# A minibinder on a LytTR regulator: what each edit did

## The surface being covered

The binder covers a patch of its target made from one strand edge, a greasy helix face and the loops beside them. The target is a LytTR family transcriptional regulator from Bacillota, and the sequence used may be one domain of it. LytTR domains are known for binding DNA.

Everything reported here, from the shapes of the complexes to how each design fared, was computed by a model and not measured in a laboratory.

Target sequence: MYRRNRMKFTLLQDDDLEVDEIIIKHNANSKTISDLYNYLLNQSKASSSLELYKDDQQFYLSIDDLVFFETDDNVIYAHTIDQAYQTKYKLYELEELLPDSFVRISKSAICNVSYIYSINRNLTSLRLIKFKNTNKEVYVSRMYYPSLKSQLEKRLYNELQKK

Starting design, a 75-residue minibinder: SNIEIEIKLKSGIVLKIYQDDEYITFLFTQHGDVALLIYDLKTKKIVKEESSGKNAKRAVRIAKGAMRIYLKGLQ

Predicted structure:
Amino acid sequence: MYRRNRMKFTLLQDDDLEVDEIIIKHNANSKTISDLYNYLLNQSKASSSLELYKDDQQFYLSIDDLVFFETDDNVIYAHTIDQAYQTKYKLYELEELLPDSFVRISKSAICNVSYIYSINRNLTSLRLIKFKNTNKEVYVSRMYYPSLKSQLEKRLYNELQKK
Amino acid sequence: SNIEIEIKLKSGIVLKIYQDDEYITFLFTQHGDVALLIYDLKTKKIVKEESSGKNAKRAVRIAKGAMRIYLKGLQ
């Protein structure tokens, strides 16, 4: 009985979508809301890195630093702008684990579209992808190019909405 | 009666909680991954669990963690 008269709405609004928002249709800023927020914030951080290997060492690298994945001699390497690391995951598993910025570009490769500098428009079978801040290159196959193009267009639209 | 909570993070995480007299619904989304949990307040059991997306198992794990935190706050 008493609790029903204490419900109120608190609308938290920012001027874009660059900061966290909490919208509560409830009568209190409870410890529960704070605990939920902190829990979710920690889950965001935990999802931002990937366990990788090089030589006899194990690394936890930020997914934002990964440019592409490519199979070489049945080993899958995660590439940064200047290094390559081994992953224990198969490409189909990486497609499930990685954010939507990572797109399958061939039977042997996945790339991070956030790093794409250019794609060669004039090749009919294979298209060369060049990346920002590195000389590393990878090809997208004819079969996978439509999916890559669609994802590039989606991300461009989303970036314009953030402004 | 009804409670609605929406927590929306810059990381793309959205958690929605809907509660009426019979059920609590937890909806988690991030980057195309979705988890839906429906908790029955009378039986104190999860009566529906659905998920989809590249990281569906992770989405379910996070939604269940959020459910545990919320349920603890009801006591």

On the target, strand residues E21 to I24 and the loop residues K25 and H26 form one side of the site. The helix residues I33, L36, Y37, Y39 and L40 form its greasy middle. Loops around Q43 to S48 and L98 to D100 make up the far side.

The starting binder met this surface with three parts. Its strand 1 ran along the target's strand edge, pairing backbone to backbone at E4, E6 and K8, while I5, I7 and L9 reached the target's greasy residues. Its strand 2 added I13 and L15 against the target's L40. Its helix 1, with the loop before it, placed I62 and I69 near the target's Y39 and put K54, N55 and R58 beside the loops.

Each trial below was made from the best design so far, and an edit was carried forward only if it became the new best.

## The loop leading into helix 1

Trial 1 made the edit A56G, at the start of the binder's helix 1. It brought no real change by the score, so the starting design remained the best. Neither the alanine nor the glycine had a steady contact with the target. A new hydrogen bond between the binder's Q30 and the target's S47 appeared elsewhere, with no visible benefit. Removing one small methyl group that touched nothing probably had little to alter.

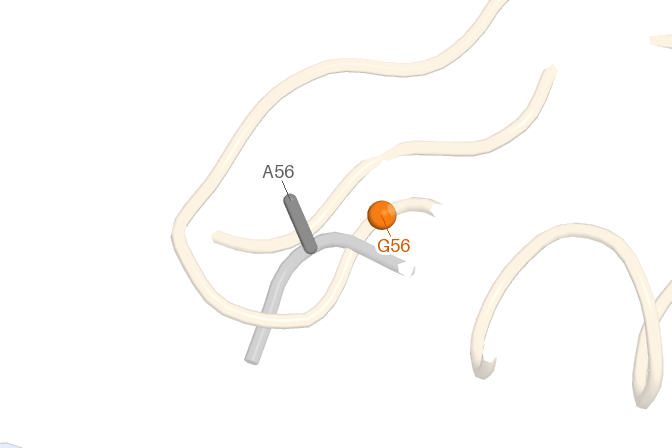
A56G at the start of the binder's helix 1, old side chain gray and new one orange, with no target residue close enough to be drawn. Here and below, any dashes link polar atoms that lie close in one sampled model; the description keeps to bonds found in a majority of the models.

Trial 2 made the edit N55Y, in the loop just before helix 1. It was predicted to bind better than the starting design and became the new best. The asparagine side chain had hydrogen-bonded to the backbone of the target's E96 and L97. The tyrosine gave that up and lay against the target's L98 and P99 instead. Next to it, the binder's K54 gained a salt bridge with the target's D64 and a backbone pairing with D100, while R58 lost its hydrogen bond to the backbone of Q43. A likely reason for the gain is that a large aromatic ring suits the greasy L98 and P99 better than a small polar side chain does.

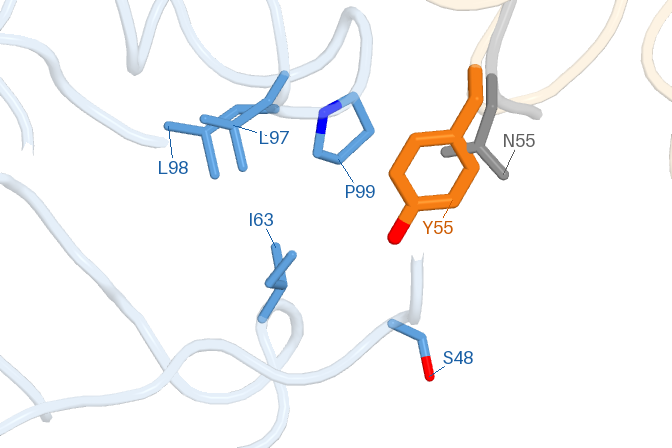
N55Y, with the old binder laid onto the new pose, beside the target's S48, I63, L97, L98 and P99.

## Strand 1 and the loop at K54

Trial 3 made the edit I3M, near the beginning of strand 1. Predicted binding was about level with the best design so far, which stayed in place. The isoleucine had touched the target's H26; the methionine touched H26, N27 and A28. The binder's K10 also came against the target's V19. Both side chains are greasy and similar in size, which may be why the extra contacts made no clear difference.

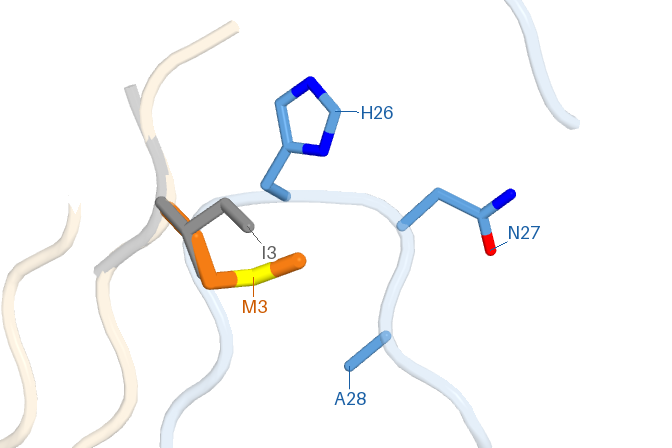
I3M on the binder's strand 1, beside the target's H26, N27 and A28.

Trial 4 made the edit K54R, in the loop before helix 1. The score hardly moved, and the edit was not carried forward. Lysine and arginine both formed the salt bridge with the target's D64, and the backbone pairing with D100 also survived. The arginine no longer lay against P99, and the binder's E6 lost a contact with I23. Since both side chains carry a positive charge, the acidic D64 was probably served equally well by either.

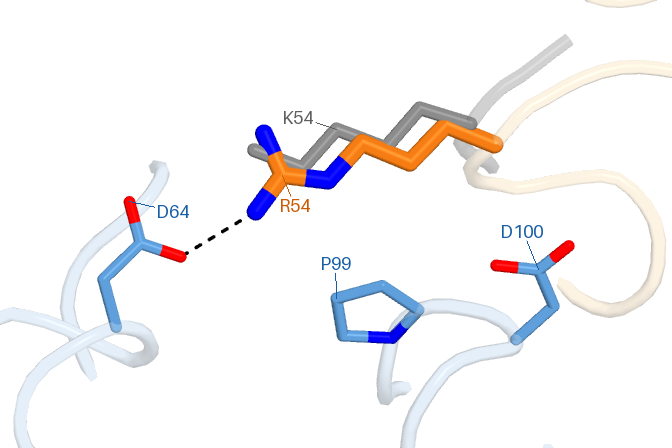
K54R in the binder's loop, beside the target's D64, P99 and D100.

## Both strands and the start of helix 1

Trial 5 made the edit K16M, on strand 2. It was neither superior nor inferior by the score, and the best design so far stayed as it was. The lysine had no steady contact with the target, whereas the methionine rested against the target's L11. That is a sensible greasy pairing, but a single contact of this kind seems to have been worth little here.

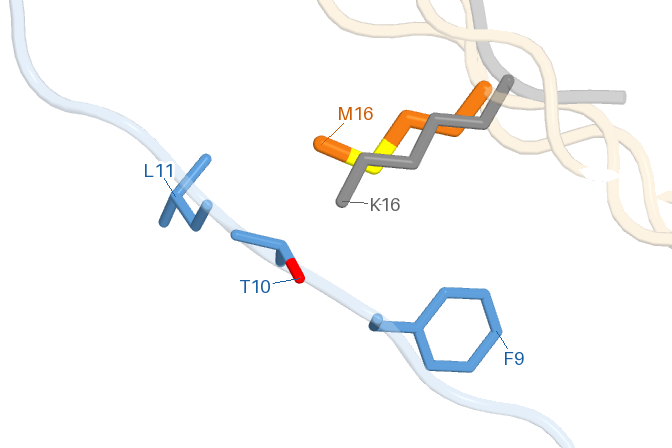
K16M on the binder's strand 2, beside the target's F9, T10 and L11.

Trial 6 made the edit I5R, in the middle of strand 1. This one was predicted to diminish binding, and it was dropped. The isoleucine had sat against the target's I33. With arginine, the model could not place the binder reliably, so there are no new contacts to compare. The likely problem is a charged side chain put where a greasy one had met another greasy residue.

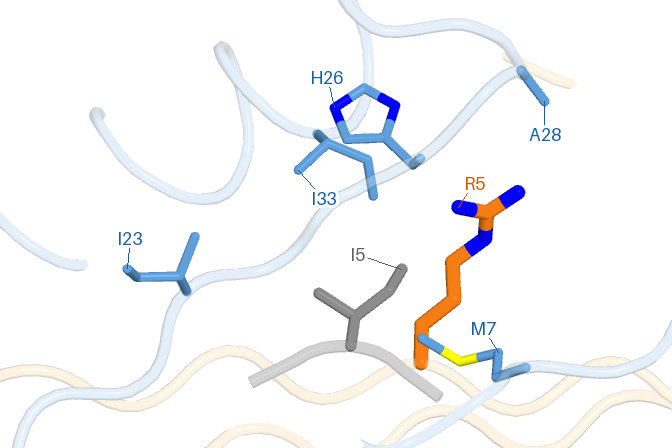
I5R on the binder's strand 1, beside the target's M7, I23, H26, A28 and I33.

Trial 7 made the edit A56V, returning to the first turn of helix 1. Again the result was about even with the best design so far, which was kept. The alanine had only a marginal contact with the target's D100, and the valine made a fuller one. Greasy bulk beside an acidic residue is not an obvious gain, which fits the flat result.

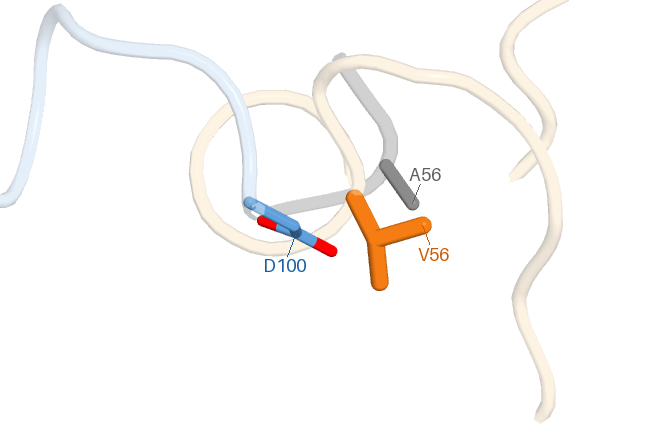
A56V at the start of the binder's helix 1, beside the target's D100.

## The strands over Y37 and L40

Trial 8 made the edit L9F, toward the end of strand 1. No meaningful change in binding was predicted, and the leucine stayed. Both side chains lay against the target's D20, Y37, L40 and L41, and the phenylalanine added I22. The binder also shifted on the target: N2 and E4 now hydrogen-bonded to N27, while E4 lost its pairing with K25 and I3 lost H26. This greasy spot seems able to take either side chain, although the shift makes the effect of the ring itself hard to separate.

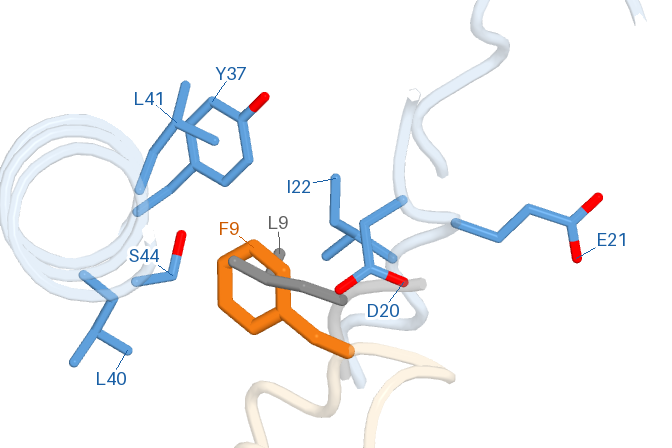
L9F on the binder's strand 1, beside the target's D20, E21, I22, Y37, L40, L41 and S44.

Trial 9 made the edit I13A, on strand 2. By the score it was on a par with the best design so far, and it was not carried forward. The isoleucine had touched the target's L40, Q43 and S44; the alanine kept only a faint contact with S44. The binder's I62 also moved off Y39. In return, I7 reached Y37, and S11 and Q30 formed hydrogen bonds at S44. These gains may have made up for the lost greasy contact.

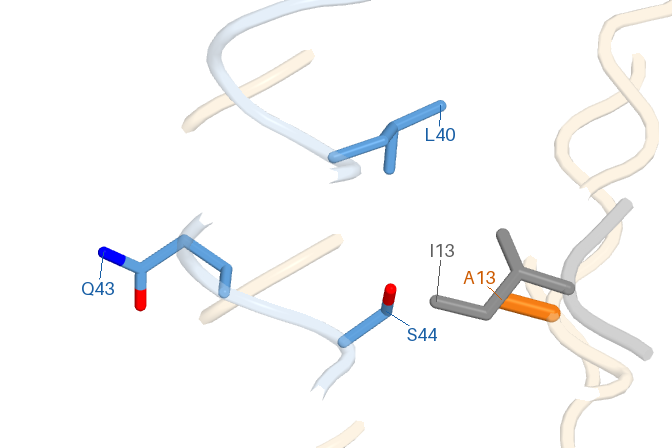
I13A on the binder's strand 2, beside the target's L40, Q43 and S44.

## The start of helix 1 at D100

Trial 10 made the edit K57R, in the first turn of helix 1. It was far superior by the score and became the new best, joining N55Y. The lysine had lain against the target's D100, with its backbone hydrogen-bonded to the same residue. The arginine kept both contacts, and its side chain added hydrogen bonds to the backbone of D100 and F102. Around it, the binder's Y55 reached A46, the backbone of A56 bonded to D100, and R58 bonded to the backbone of S44. Arginine has more hydrogen-bonding groups than lysine at the same charge, which probably explains much of the predicted gain.

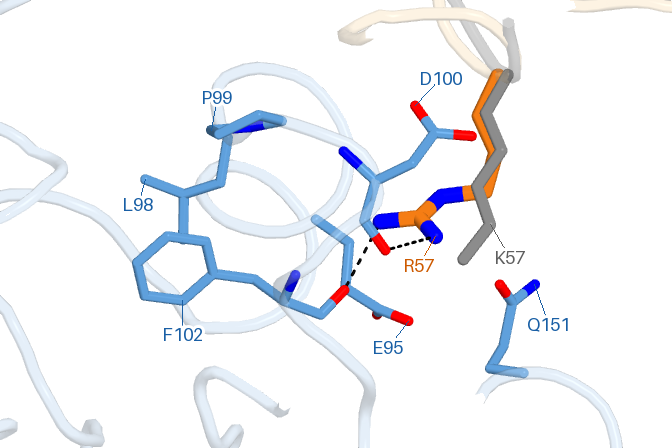
K57R in the first turn of the binder's helix 1, beside the target's E95, L98, P99, D100, F102 and Q151.

Trial 11 made the edit Y55W, in the loop next to that arginine. Predicted binding was far worse, so the tyrosine stayed. The tryptophan still lay against the target's A46, L98 and P99. However, the tyrosine side chain had also hydrogen-bonded to the backbone of S47, and that bond was gone. The binder's R57 turned part of its bonding from D100 to E95, and the backbone bond from A56 to D100 disappeared. Tryptophan is bulkier and lacks tyrosine's hydroxyl, so an aromatic ring alone does not seem to be enough here.

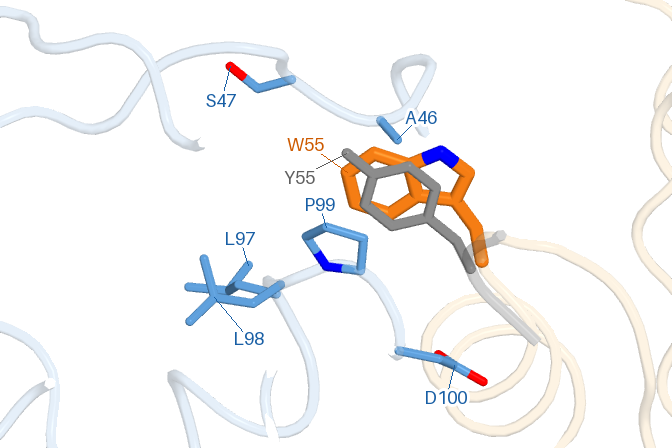
Y55W in the binder's loop, beside the target's A46, S47, L97, L98, P99 and D100.

## The middle of helix 1 over Y39

Trial 12 made the edit A66Y, on the face of helix 1 that meets the target. It was predicted to bind far worse and was dropped. The alanine had rested against the target's Y39. With tyrosine there, the model gave no dependable placement of the binder, so its contacts cannot be read. The simplest inference is that a small side chain fitted and a large ring did not.

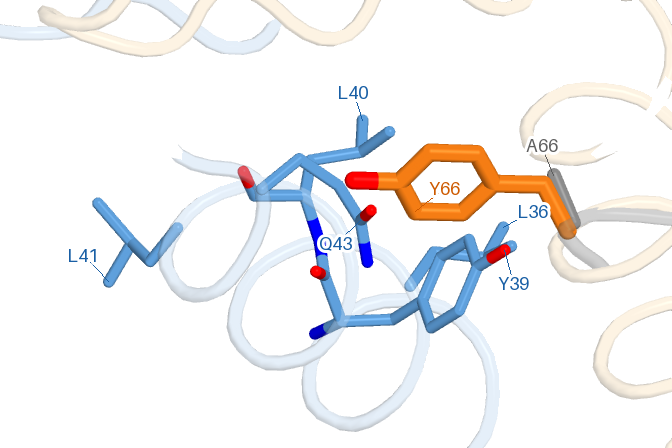
A66Y on the binder's helix 1, with the variant laid onto the earlier design's pose, beside the target's L36, Y39, L40, L41 and Q43.

Trial 13 made the edit G65I, one residue earlier on the same helix. The isoleucine was inferior by the score, and the glycine was kept. Glycine had grazed the target's Y39, while isoleucine made a proper contact with it, and S11 and I13 gained contacts at S44. Against that, the binder's Y55 lost A46 and the backbone of S47, and R58 lost the backbone of S44. The added bulk may have cost more at the loops than it earned at Y39.

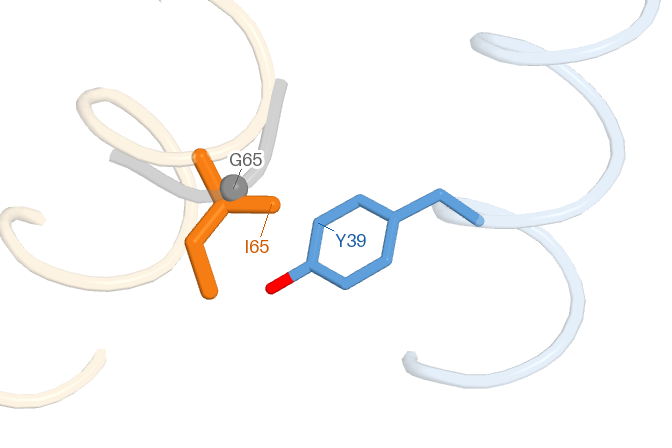
G65I on the binder's helix 1, beside the target's Y39.

## The edge of strand 1 and the end of helix 1

Trial 14 made the edit E4W, on strand 1. The outcome was roughly equal to the best design so far, which stayed unchanged. The glutamate had paired through its backbone with the target's K25 and lain against it. The tryptophan lost both contacts and settled against the target's F9, while the binder's R61 formed a salt bridge with E96. One aromatic contact and one new salt bridge may have balanced what was lost at K25.

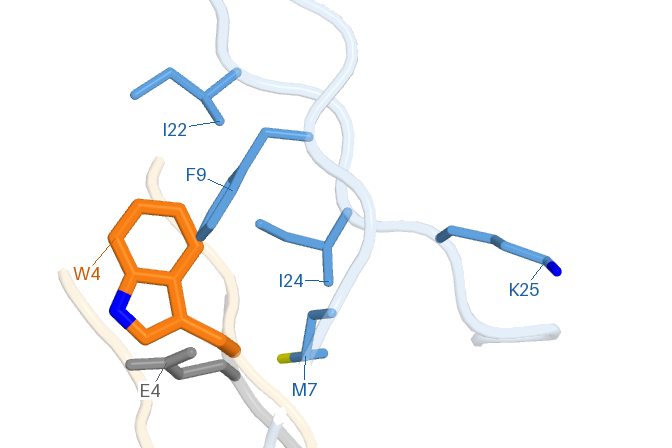
E4W on the binder's strand 1, beside the target's M7, F9, I22, I24 and K25.

Trial 15 made the edit I69V, toward the end of helix 1. It was predicted to diminish binding, and the isoleucine stayed. Both side chains touched the same target residues: D35, L36 and Y39. Elsewhere, the binder's K10 lost E18, Y55 lost A46 and R58 lost the backbone of S44, with small gains at S44 and L36. Valine is slightly smaller and offers less greasy surface, which may account for part of the drop.

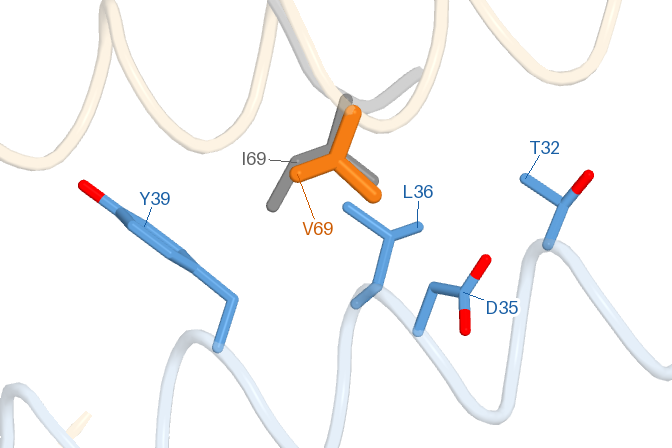
I69V near the end of the binder's helix 1, beside the target's T32, D35, L36 and Y39.

## The H31 loop and strand 2

Trial 16 made the edit H31D, in a loop of the binder. It was predicted to boost binding and became the new best, on top of N55Y and K57R. The histidine had no steady contact with the target. The aspartate formed a salt bridge with the target's K45, while the binder's R61 moved off E96. A negative charge facing a lysine is the likely source of the gain.

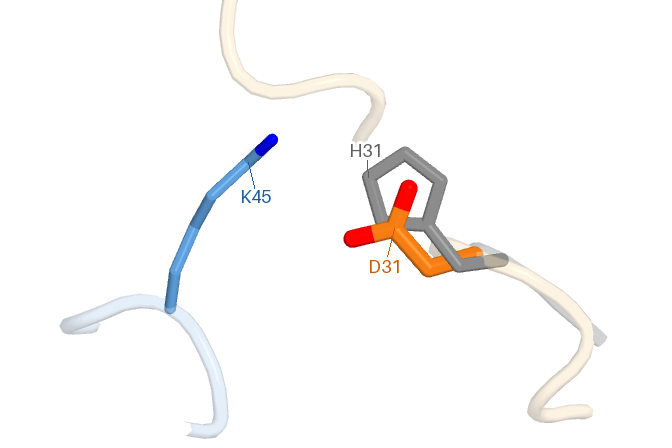
H31D in a loop of the binder, beside the target's K45.

Trial 17 made the edit I13V, on strand 2. This came out inferior by the score, so the isoleucine was retained. It had touched the target's L40, and the valine had no steady contact, though the binder's F28 moved against L40. At strand 1, I3 lost H26 and E4 lost its contacts with K25. The contacts do not fully explain the result, because alanine at this position had also lost L40 in an earlier design without a clear penalty.

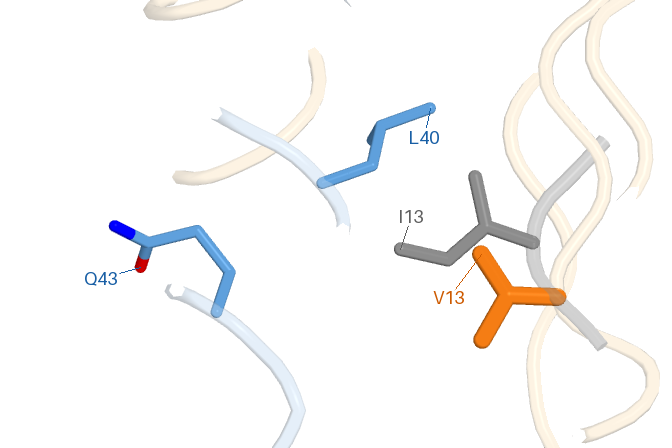
I13V on the binder's strand 2, beside the target's L40 and Q43.

The overall best is therefore the design from trial 16, which carries N55Y + K57R + H31D and is predicted to bind far better than the starting design.

Final design: SNIEIEIKLKSGIVLKIYQDDEYITFLFTQDGDVALLIYDLKTKKIVKEESSGKYARRAVRIAKGAMRIYLKGLQ

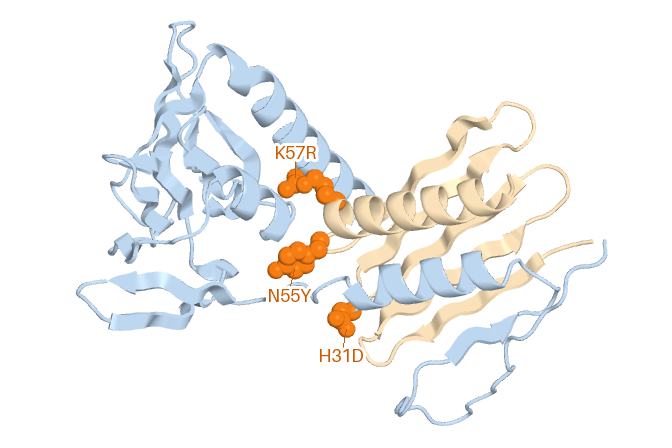
The whole final complex, with the target pale blue, the binder pale orange and the side chains that differ from the start shown as orange spheres.

## What this target wants from a binder

The predictions favor a binder that combines greasy contacts in the middle with well-placed polar and charged groups at the loops.

The loop before helix 1 and the helix's first turn mattered most. Position 55 favored tyrosine, which can lie against the target's L98 and P99 and also hydrogen-bond near S47; asparagine and tryptophan both fared worse. Position 57 favored arginine over lysine beside D100 and F102. Position 54 worked with either positive side chain near D64. Position 31 favored aspartate, opposite K45.

Along strand 1, position 5 favored a greasy side chain toward I33, and a charge there is best avoided. Positions 3 and 9 accepted different greasy residues, and position 4 accepted either glutamate or tryptophan.

On helix 1, the predictions favor keeping glycine at 65 and alanine at 66, since added bulk near Y39 was costly at both. Isoleucine at 69 was preferred to valine. Position 56 tolerated small changes, although these were tried before arginine was in place at 57.

Position 13 remains uncertain: alanine was neutral in one design and valine was worse in a later one, so isoleucine is the cautious choice. More broadly, an extra contact was no guarantee of a better score. New edits are best judged by whether they also preserve the contacts at K45 to S47 and at L98 to F102.